# Reading a nanobody interface, edit by edit: a DUF3194 domain protein

Our target is the DUF3194 domain-containing protein from Thermogladius calderae, and its sequence is: MGLNLDNIKDDDMEEIALRVEEAIRDFIDEKARGLVEADVIVRLEKTTERVNVVIDVRLRGGVTGGALDIDTLLRDSVNVGKRKFEELICKYAKGTT

The starting design is a nanobody, with residues numbered sequentially along the chain: QVQLVESGGGLVQAGGSLRLSCAASGFTFRIYATRWYRQAPGKEREWVAAINIGDGITYYADSVKGRFTISRDNAKNTVYLQMNSLKPEDTAVYYCNVRARRRGGPSYDYWGQGTQVTVSA

Structure prediction before any mutation:
Amino acid sequence: MGLNLDNIKDDDMEEIALRVEEAIRDFIDEKARGLVEADVIVRLEKTTERVNVVIDVRLRGGVTGGALDIDTLLRDSVNVGKRKFEELICKYAKGTT
Amino acid sequence: QVQLVESGGGLVQAGGSLRLSCAASGFTFRIYATRWYRQAPGKEREWVAAINIGDGITYYADSVKGRFTISRDNAKNTVYLQMNSLKPEDTAVYYCNVRARRRGGPSYDYWGQGTQVTVSA
């Protein structure tokens, strides 16, 4: 796929970061059913060759002795974010081929 | 009912400053971002600045970098756009936009009514 990073403008960067955060929070809400609170940071860094994403998710709460596996939830939520980022970058950076 | 109220627009000479406010009320939703857009007569609406609420990261269009600053107060329901070194080219109706989401539902963009900013030469 021909990717053209010049197609990705500053408003696209903001929207991509936002959509990645939304995907992460949707996943957490679905899995945790409101039992945890999350801090989600999505930072995009554009270089001449690529756009990089840094995802930092921190979870607070949960139930003592509950079925909620916080470590798995955290790992899965970061992976959801990474997959959404890859999807969006491909869409926004698609150039002529 | 959710409401977005912009204020702070007006007439100012080039080189002057204005501070716009976007006050959100009635949101029982998670607010993800607040943005400012502007539209001059005969032109398409243009993105100006954004603050992503969860992390406080701010974004700016190249045309306003170094002159405009978006910020949020501690009450979480008001976002400001400080506009310094204003130019006649900044003349437009400025709109507040909020991206928000009810738990378990899709995200929506909500728009304010707009506030006029006029910068005279």
């Amino acid at each position: 796929m021909g990717l053209n990073l010049d197609n990705i403008k500053d408003d696209d960067m903001e929207e991509i970061a936002l959509r990645v955060e939304e995907a992460i929070r949707d996943f957490i809400d679905e899995k945790a059913r409101g039992l945890v609170e999350a801090d989600v940071i999505v930072r995009l860094e554009k270089t001449t060759e690529r756009v990089n994403v840094v995802i930092d998710v921190r979870l607070r709460g949960g139930v003592t002795g509950g079925a909620l596996d916080i470590d798995t939830l955290l790992r899965d939520s970061v992976n959801v974010g990474k997959r959404k980022f890859e999807e969006l970058i491909c869409k926004y950076a698609k150039g002529t081929t | 009912q959710v409401q977005l109220v912009e204020s702070g627009g007006g007439l100012v000479q080039a080189g002057g400053s204005l501070r716009l406010s976007c006050a959100a009320s009635g949101f029982t939703f998670r607010i993800y971002a607040t943005r400012w857009y502007r539209q001059a007569p005969g032109k398409e609406r243009e993105w100006v600045a954004a603050i992503n609420i969860g992390d406080g990261i701010t974004y700016y269009a190249d045309s306003v970098k170094g002159r405009f600053t978006i910020s949020r107060d501690n009450a979480k329901n008001t976002v400001y756009l400080q506009m310094n070194s204003l130019k006649p080219e900044d003349t437009a109706v400025y709109y507040c936009n909020v991206r928000a989401r009810r738990r378990g539902g899709p995200s929506y963009d909500y728009w304010g009514q707009g506030t006029q900013v006029t910068v005279s030469a």

Every structure and every binding outcome I describe here is a computer prediction, not a laboratory measurement.

## Trial 1: p.Arg30Asn and p.Tyr59Leu

The first trial changes Arg30 in CDR1 and Tyr59 in CDR2, with the starting design as the parent. The pair is inferior by the score, so the parent stays. In the parent, Arg30 lies against the target's Arg25, a like-charged neighbor, while Tyr59 rests on the target's Met13 and Glu14. The edited version gives no pose reliable enough to read new contacts from. Leucine keeps some greasy bulk but loses tyrosine's ring and hydroxyl, which may matter beside a mixed patch like this. The trial can't separate the two edits.

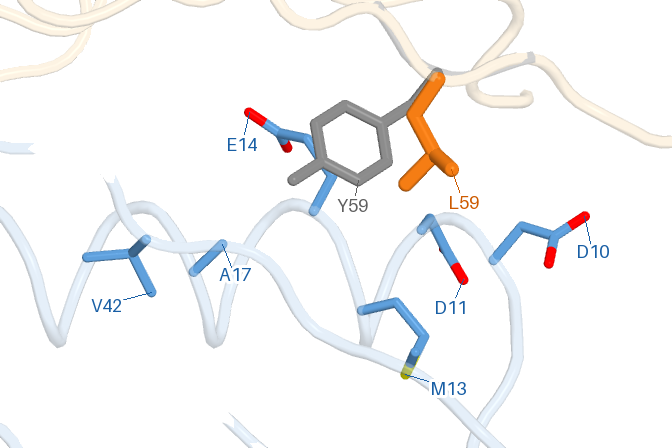
p.Tyr59Leu laid onto the parent's pose, old side chain gray and new one orange, with target residues including Met13 and Glu14 in blue. Throughout, dashed lines are the polar contacts of just the one model drawn; the text goes by what most predictions agree on, which may be fewer bonds.

## Trial 2: p.Asn52Ile and p.Tyr59Lys

Both edits sit in CDR2, and the parent is still the starting design. This pair is far inferior by the score, and neither edit is kept. Asn52 and Tyr59 both pack against the target's Glu14 in the parent, and Tyr59 also reaches Met13. With the edits, the model settles on no trustworthy arrangement. On paper, a lysine near a glutamate sounds attractive. The likely cost is that Tyr59's aromatic surface disappears while Asn52 gives up its polar amide.

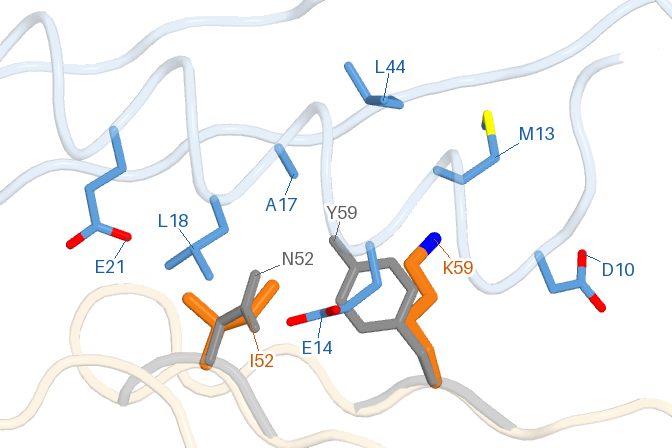
p.Asn52Ile and p.Tyr59Lys laid onto the parent's pose, near target residues including Met13, Glu14 and Glu21.

## Trial 3: p.Gly54Ile and p.Ile57Glu

We stay in CDR2, where one edit adds a greasy side chain and the other swaps one for an acid. By the score the result is far inferior, and the parent is unchanged. Gly54 only grazes the target's Glu21 and Val40, whereas Ile57 packs on the target's Arg43. No dependable pose shows where the new side chains go. Glutamate could in principle pair with Arg43, so charge alone doesn't predict this loss; the missing nonpolar surface at 57 may count for more. Whether Ile54 helps or hurts stays hidden.

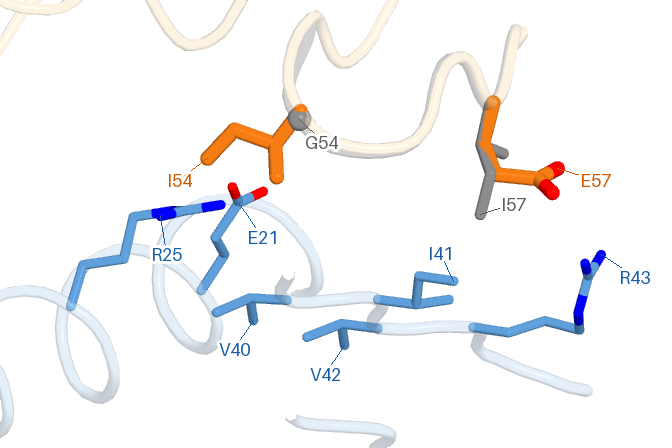
p.Gly54Ile and p.Ile57Glu laid onto the parent's pose, near target residues including Glu21, Val40 and Arg43.

## Trial 4: p.Tyr32Arg and p.Asn52Pro

Here one edit falls in CDR1 and the other in CDR2. The double variant is far inferior by the score, and the starting design remains the parent. Tyr32 lies across the target's Leu18, Glu22 and Arg25, and Asn52 packs on Glu14. Both sets of contacts become unreadable, because the variant has no well-defined pose. Arginine brings a positive charge toward the target's Arg25 and loses the ring that covers Leu18, a plausible cause. Proline, rigid and without an amide side chain, may add to the damage.

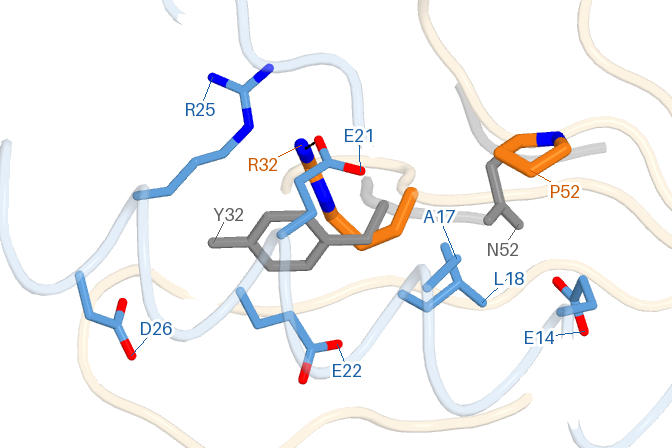
p.Tyr32Arg and p.Asn52Pro, near target residues including Glu14, Leu18, Glu22 and Arg25.

## Trial 5: p.Arg35His, p.Tyr59Lys and p.Arg99Leu

Three edits come together, one in each CDR. The outcome is far inferior by the score, and none of them moves forward. In the parent, Arg35 forms salt bridges with the target's Glu14 and Glu15, and Arg99 does the same with Glu15 and Glu22 while packing on Leu18. Tyr59 adds its contact with Met13 and Glu14. The variant's placement is too uncertain to show what replaces them. Histidine is mostly uncharged at neutral pH and leucine is never charged, so this acidic helix probably loses two positive partners at once.

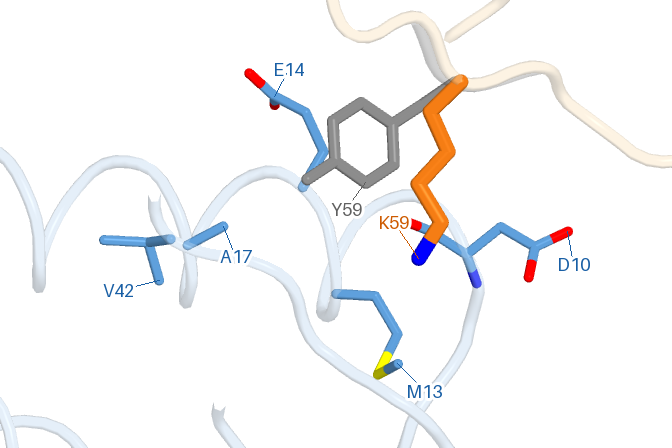
p.Tyr59Lys laid onto the parent's pose, near target residues including Asp10, Met13 and Glu14.

## Trial 6: p.Asp55Trp, p.Tyr59Met and p.Arg99Asn

Another triple, with two edits in CDR2 and one in CDR3. It is far inferior by the score, and the parent holds. Asp55 packs on the target's Ile41 but also sits near Glu21, an acid facing an acid. Removing that charge might look like relief, yet tryptophan is also much larger. Arg99, meanwhile, trades its charge for a neutral amide, which would cost the bridges to the target's Glu15 and Glu22. The interface can't be resolved with confidence, so the blame can't be divided.

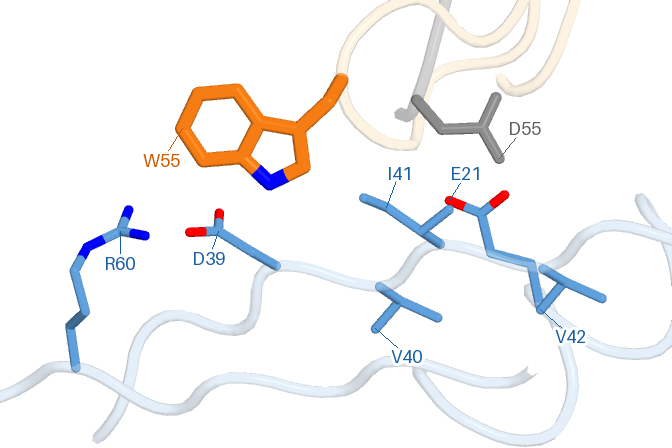
p.Asp55Trp, near target residues including Glu21, Val40, Ile41 and Arg43's neighbor Val42.

## Trial 7: p.Gly54Phe, p.Ile57Phe and p.Ser107Gly

Two phenylalanines enter CDR2, and a serine in CDR3 becomes glycine. This variant is superior by the score, so it becomes the new parent, carrying all three edits. Phe54 now packs on the target's Arg25, where glycine had almost nothing to offer, and Phe57 keeps the contact with Arg43. There are losses too: Ser107's hydrogen bond to Glu22, Arg30's packing on Arg25, and Asp55's packing on Ile41. Asn52 exchanges its packing on Glu14 for a hydrogen bond to Glu21. Broad aromatic faces can stack well on arginine, which may be the gain, though no edit is tested alone.

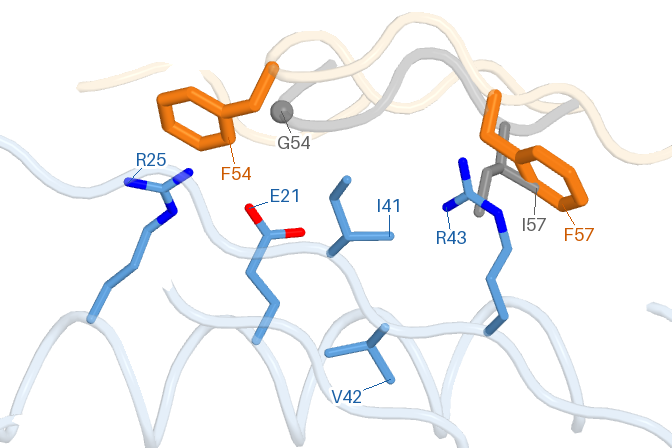
p.Gly54Phe and p.Ile57Phe, near target residues including Glu21, Arg25, Ile41 and Arg43.

## Trial 8: p.Asn52Tyr and p.Asp55Asn

From the new parent, two CDR2 positions change. The pair is far inferior by the score, and the parent from trial 7 stays. In that parent, Asn52 hydrogen-bonds to the target's Glu21, and Asp55 forms a salt bridge with Arg43. The variant yields no pose firm enough to show either contact surviving. Asparagine at 55 is close to aspartate in size but has no charge, so the bridge to Arg43 can't persist. Tyrosine at 52 is far bulkier than asparagine, and it could equally be at fault.

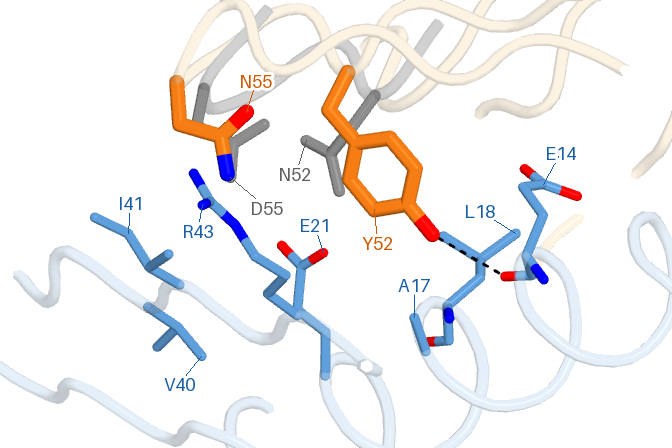
p.Asn52Tyr and p.Asp55Asn, near target residues including Glu14, Glu21, Ile41 and Arg43.

## Trial 9: p.Phe29Tyr and p.Phe57Gly

This trial adds a hydroxyl at 29 in CDR1 and strips the side chain from 57 in CDR2. By the score it is far inferior, and neither edit is adopted. Phe29 has no steady contact with the target, so the interface offers no obvious reason for it to matter. Phe57 does: it packs on the target's Arg43, and glycine has no side chain to do that. Losing that surface is the simpler reading, although the variant's own pose is unclear and the edits arrive together.

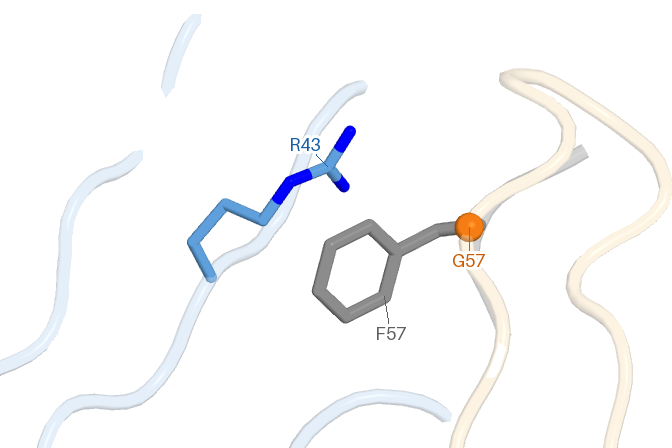
p.Phe57Gly laid onto the parent's pose, near the target's Arg43.

## Trial 10: p.Arg35Gly and p.Tyr59Arg

One arginine leaves CDR1 while another appears in CDR2. The swap is far inferior by the score, and the parent is untouched. Arg35 holds salt bridges to the target's Glu14 and Glu15, and Tyr59 packs on Glu14. Glycine removes the first charge outright. A new arginine at 59 might be expected to compensate near so many acids, but the model finds no convincing pose. Positive charge seems to be needed at particular positions, not just somewhere nearby.

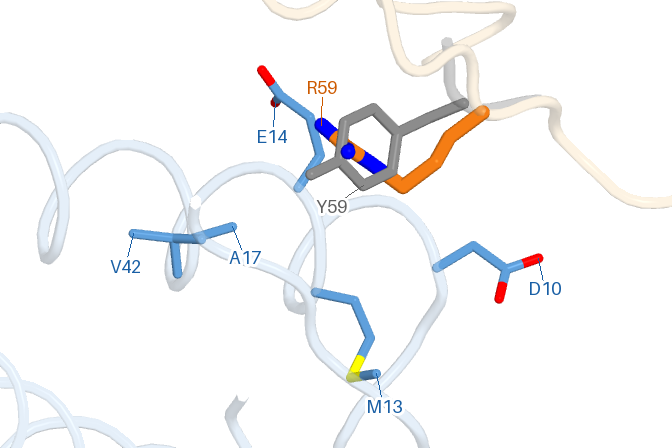
p.Tyr59Arg laid onto the parent's pose, near target residues including Asp10, Met13 and Glu14.

## Trial 11: p.Arg35Tyr and p.Tyr59Phe

Now Arg35 becomes aromatic, and Tyr59 loses only its hydroxyl. The result is again far inferior by the score, and the parent carries on. Tyrosine at 35 is large enough to fill space but has no positive charge for the target's Glu14 and Glu15, a likely reason for the drop. The change at 59 is much subtler, since phenylalanine keeps the ring that rests on Glu14. Its share of the loss can't be read, as the pose isn't reliable.

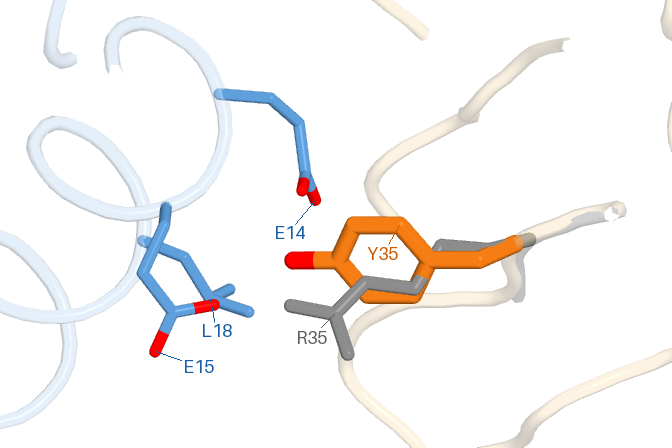
p.Arg35Tyr laid onto the parent's pose, near the target's Glu14, Glu15 and Leu18.

## Trial 12: p.Arg35Tyr and p.Tyr59Ser

The same edit at 35 returns, this time with serine at 59. This pair, too, is far inferior by the score, and nothing changes in the parent. Serine does the reverse of phenylalanine: it keeps a hydroxyl and drops the ring. With p.Arg35Tyr present in both trials, the lost bridges to the target's Glu14 and Glu15 could account for both results. Position 59 therefore remains unisolated, and the variant's contacts can't be trusted enough to help.

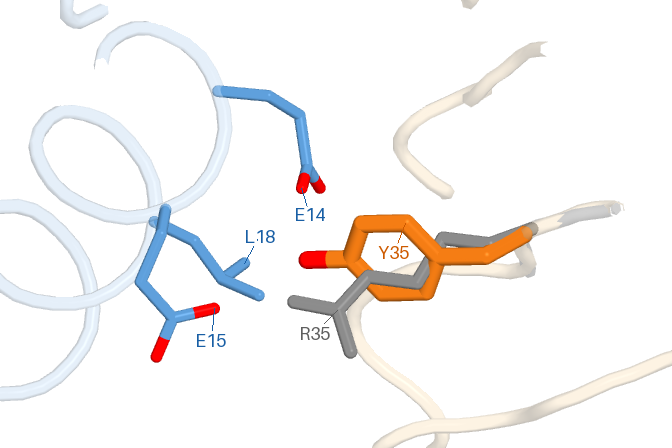
p.Arg35Tyr laid onto the parent's pose, near the target's Glu14, Glu15 and Leu18.

## Trial 13: p.Arg30Gly, p.Asp55Glu and p.Tyr59Phe

Arg35 is left alone here, while three other positions change. The triple is far inferior by the score, and the parent remains. Arg30 now forms a salt bridge with the target's Asp29, despite sitting near Arg25, and glycine can't replace it. Asp55 bridges to Arg43; glutamate keeps the charge but is longer, so it may not fit the same space. Tyr59 loses its hydroxyl next to Glu14. With no settled pose, the three effects stay tangled.

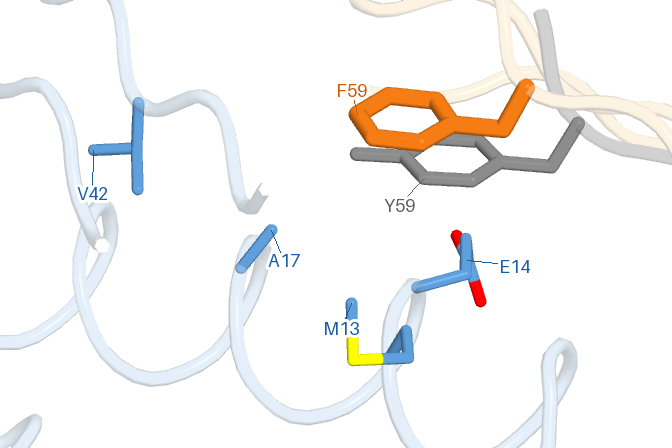
p.Tyr59Phe, near the target's Met13, Glu14, Ala17 and Val42.

## Trial 14: p.Tyr32Lys and p.Gly104Asp

A CDR1 tyrosine becomes lysine, and a CDR3 glycine becomes aspartate. Together they are far inferior by the score, so the parent survives. Tyr32 packs on the target's Leu18, Glu22 and Arg25, and Gly104 just brushes Asp26. Both edits plausibly set like charges against each other, lysine toward Arg25 and aspartate toward Asp26, and lysine also gives up the aromatic ring. Which of them matters more is open, since the new interface isn't defined.

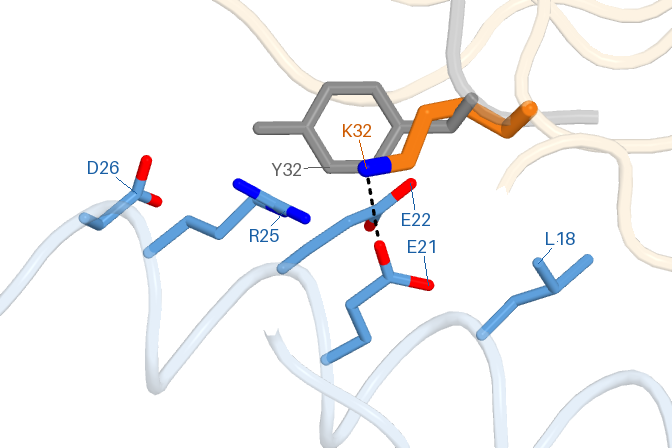
p.Tyr32Lys, near target residues including Leu18, Glu22 and Arg25.

## Trial 15: p.Arg30Lys and p.Phe54Leu

Both edits look conservative: a positive charge for a positive charge, and a greasy side chain for another. The variant is nevertheless far inferior by the score, and the parent is retained. This time the contacts can be read. Lys30 stays near the target's Arg25 but no longer bridges to Asp29. Leu54 merely skims Glu21, Arg25 and Val40, where Phe54 packs on Arg25. Asp55 regains packing on Ile41, while Arg101 in CDR3 loses its bridge to Glu22. Leucine's smaller, non-aromatic side chain probably covers Arg25 less well.

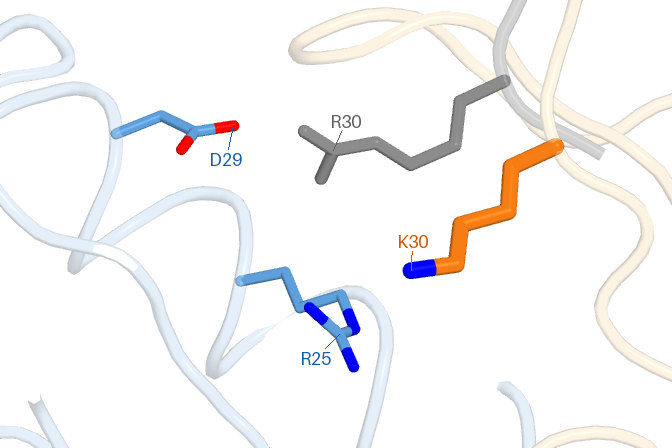
p.Arg30Lys, near the target's Arg25 and Asp29.

## Trial 16: p.Phe29Tyr and p.Tyr108Gly

The tyrosine at 29 comes back, now paired with the loss of a large side chain in CDR3. The pair is superior by the score, and both edits join the parent. Neither position has a steady contact with the target, before or after. The one recorded shift is that Arg30 no longer sits close to the target's Arg25, which hardly explains the gain. The result does tell us that Tyr29 can be tolerated, which makes p.Phe57Gly the likelier culprit in trial 9.

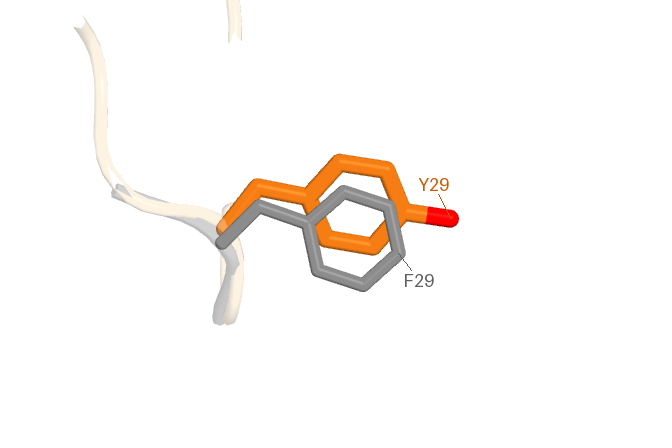
p.Phe29Tyr, with no target residue close enough to be drawn.

## Trial 17: p.Asn52His and p.Phe54Asp

Working from the updated parent, this trial returns to CDR2. The outcome is far inferior by the score, and the parent keeps Asn52 and Phe54. Asn52 hydrogen-bonds to the target's Glu21, and Phe54 packs on Arg25. Aspartate could attract Arg25, but it is small and has no aromatic face, and the acidic Glu21 is also nearby. Histidine replaces the compact amide at 52 with a ring. No credible pose emerges to divide the loss between them.

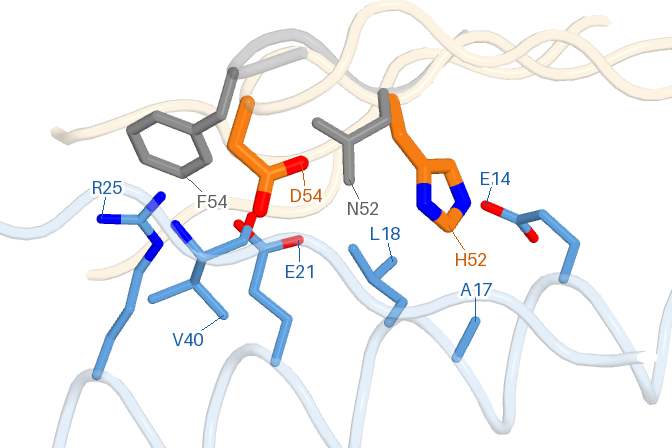
p.Asn52His and p.Phe54Asp laid onto the parent's pose, near target residues including Glu14, Glu21 and Arg25.

## Trial 18: p.Phe54Asp and p.Arg99Tyr

The aspartate at 54 appears again, this time with a CDR3 arginine turned to tyrosine. The double edit is far inferior by the score, and the parent stands. Arg99 bridges to the target's Glu15 and Glu22 and packs on Leu18, even with Arg19 close by. Tyrosine could still cover Leu18, but it has no charge to offer the two glutamates. Phe54's packing on Arg25 is at risk as well, and the unresolved pose leaves the two causes mixed.

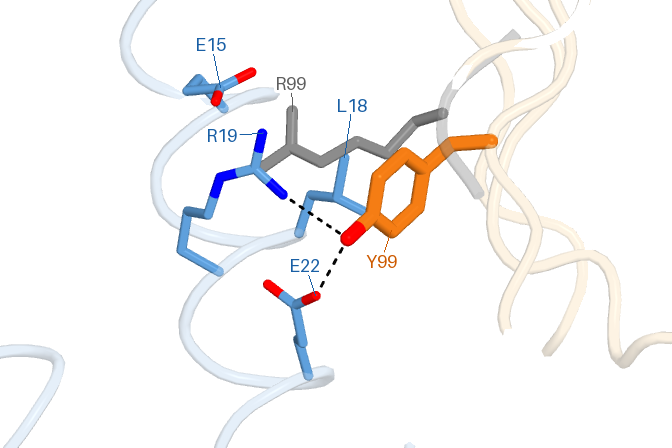
p.Arg99Tyr, near the target's Glu15, Leu18, Arg19 and Glu22.

## The best design

The overall best is the parent that emerges from trial 16. It carries p.Phe29Tyr, p.Gly54Phe, p.Ile57Phe, p.Ser107Gly and p.Tyr108Gly, and is far superior to the starting design by the score. Its modelled interface is only moderately confident. Its sequence is: QVQLVESGGGLVQAGGSLRLSCAASGFTYRIYATRWYRQAPGKEREWVAAINIFDGFTYYADSVKGRFTISRDNAKNTVYLQMNSLKPEDTAVYYCNVRARRRGGPGGDYWGQGTQVTVSA

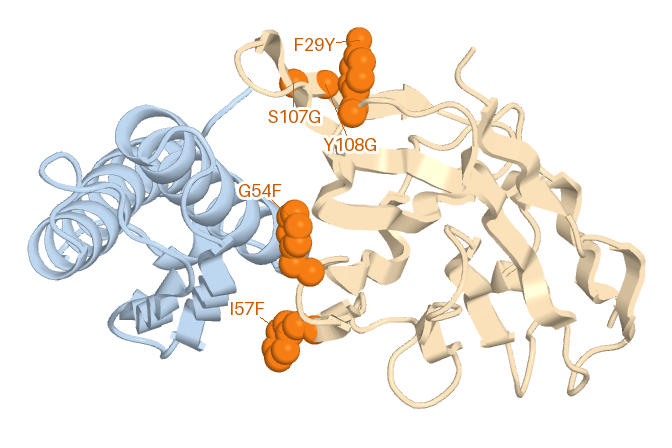
The whole final complex, with the target pale blue, the binder pale orange and the side chains that differ from the start shown as orange spheres.

## What this target wants from a binder

The predictions favor a binder that meets an acidic helix with well-placed positive charge. Arg35 answers the target's Glu14 and Glu15, and Arg99 answers Glu15 and Glu22. Every replacement tried at either position removes that charge and scores far worse, though always alongside other edits. Arg30 and Arg101 add bridges to Asp29, and to Glu22 and Asp26; Arg101 is never edited, so its value is inferred from contacts alone.

Around those charges, the predictions favor aromatic cover. Tyr32 lies over Leu18 and Arg25, and lysine or arginine there fares badly. Phe54 and Phe57 sit on Arg25 and Arg43. Leucine or aspartate at 54, and glycine at 57, come with large losses, but again never alone. Tyr59 resists every substitute tried, perhaps because none keeps both ring and hydroxyl.

Asn52 and Asp55 appear to need compact polar side chains, the latter with a negative charge for Arg43. What to avoid, then, is neutralizing the key arginines, putting new positive charge at 32 or 59, or trimming the CDR2 aromatics. The gains linked to positions 29, 107 and 108 are real by the score but unexplained by contacts, and single edits would be the way to sort them out.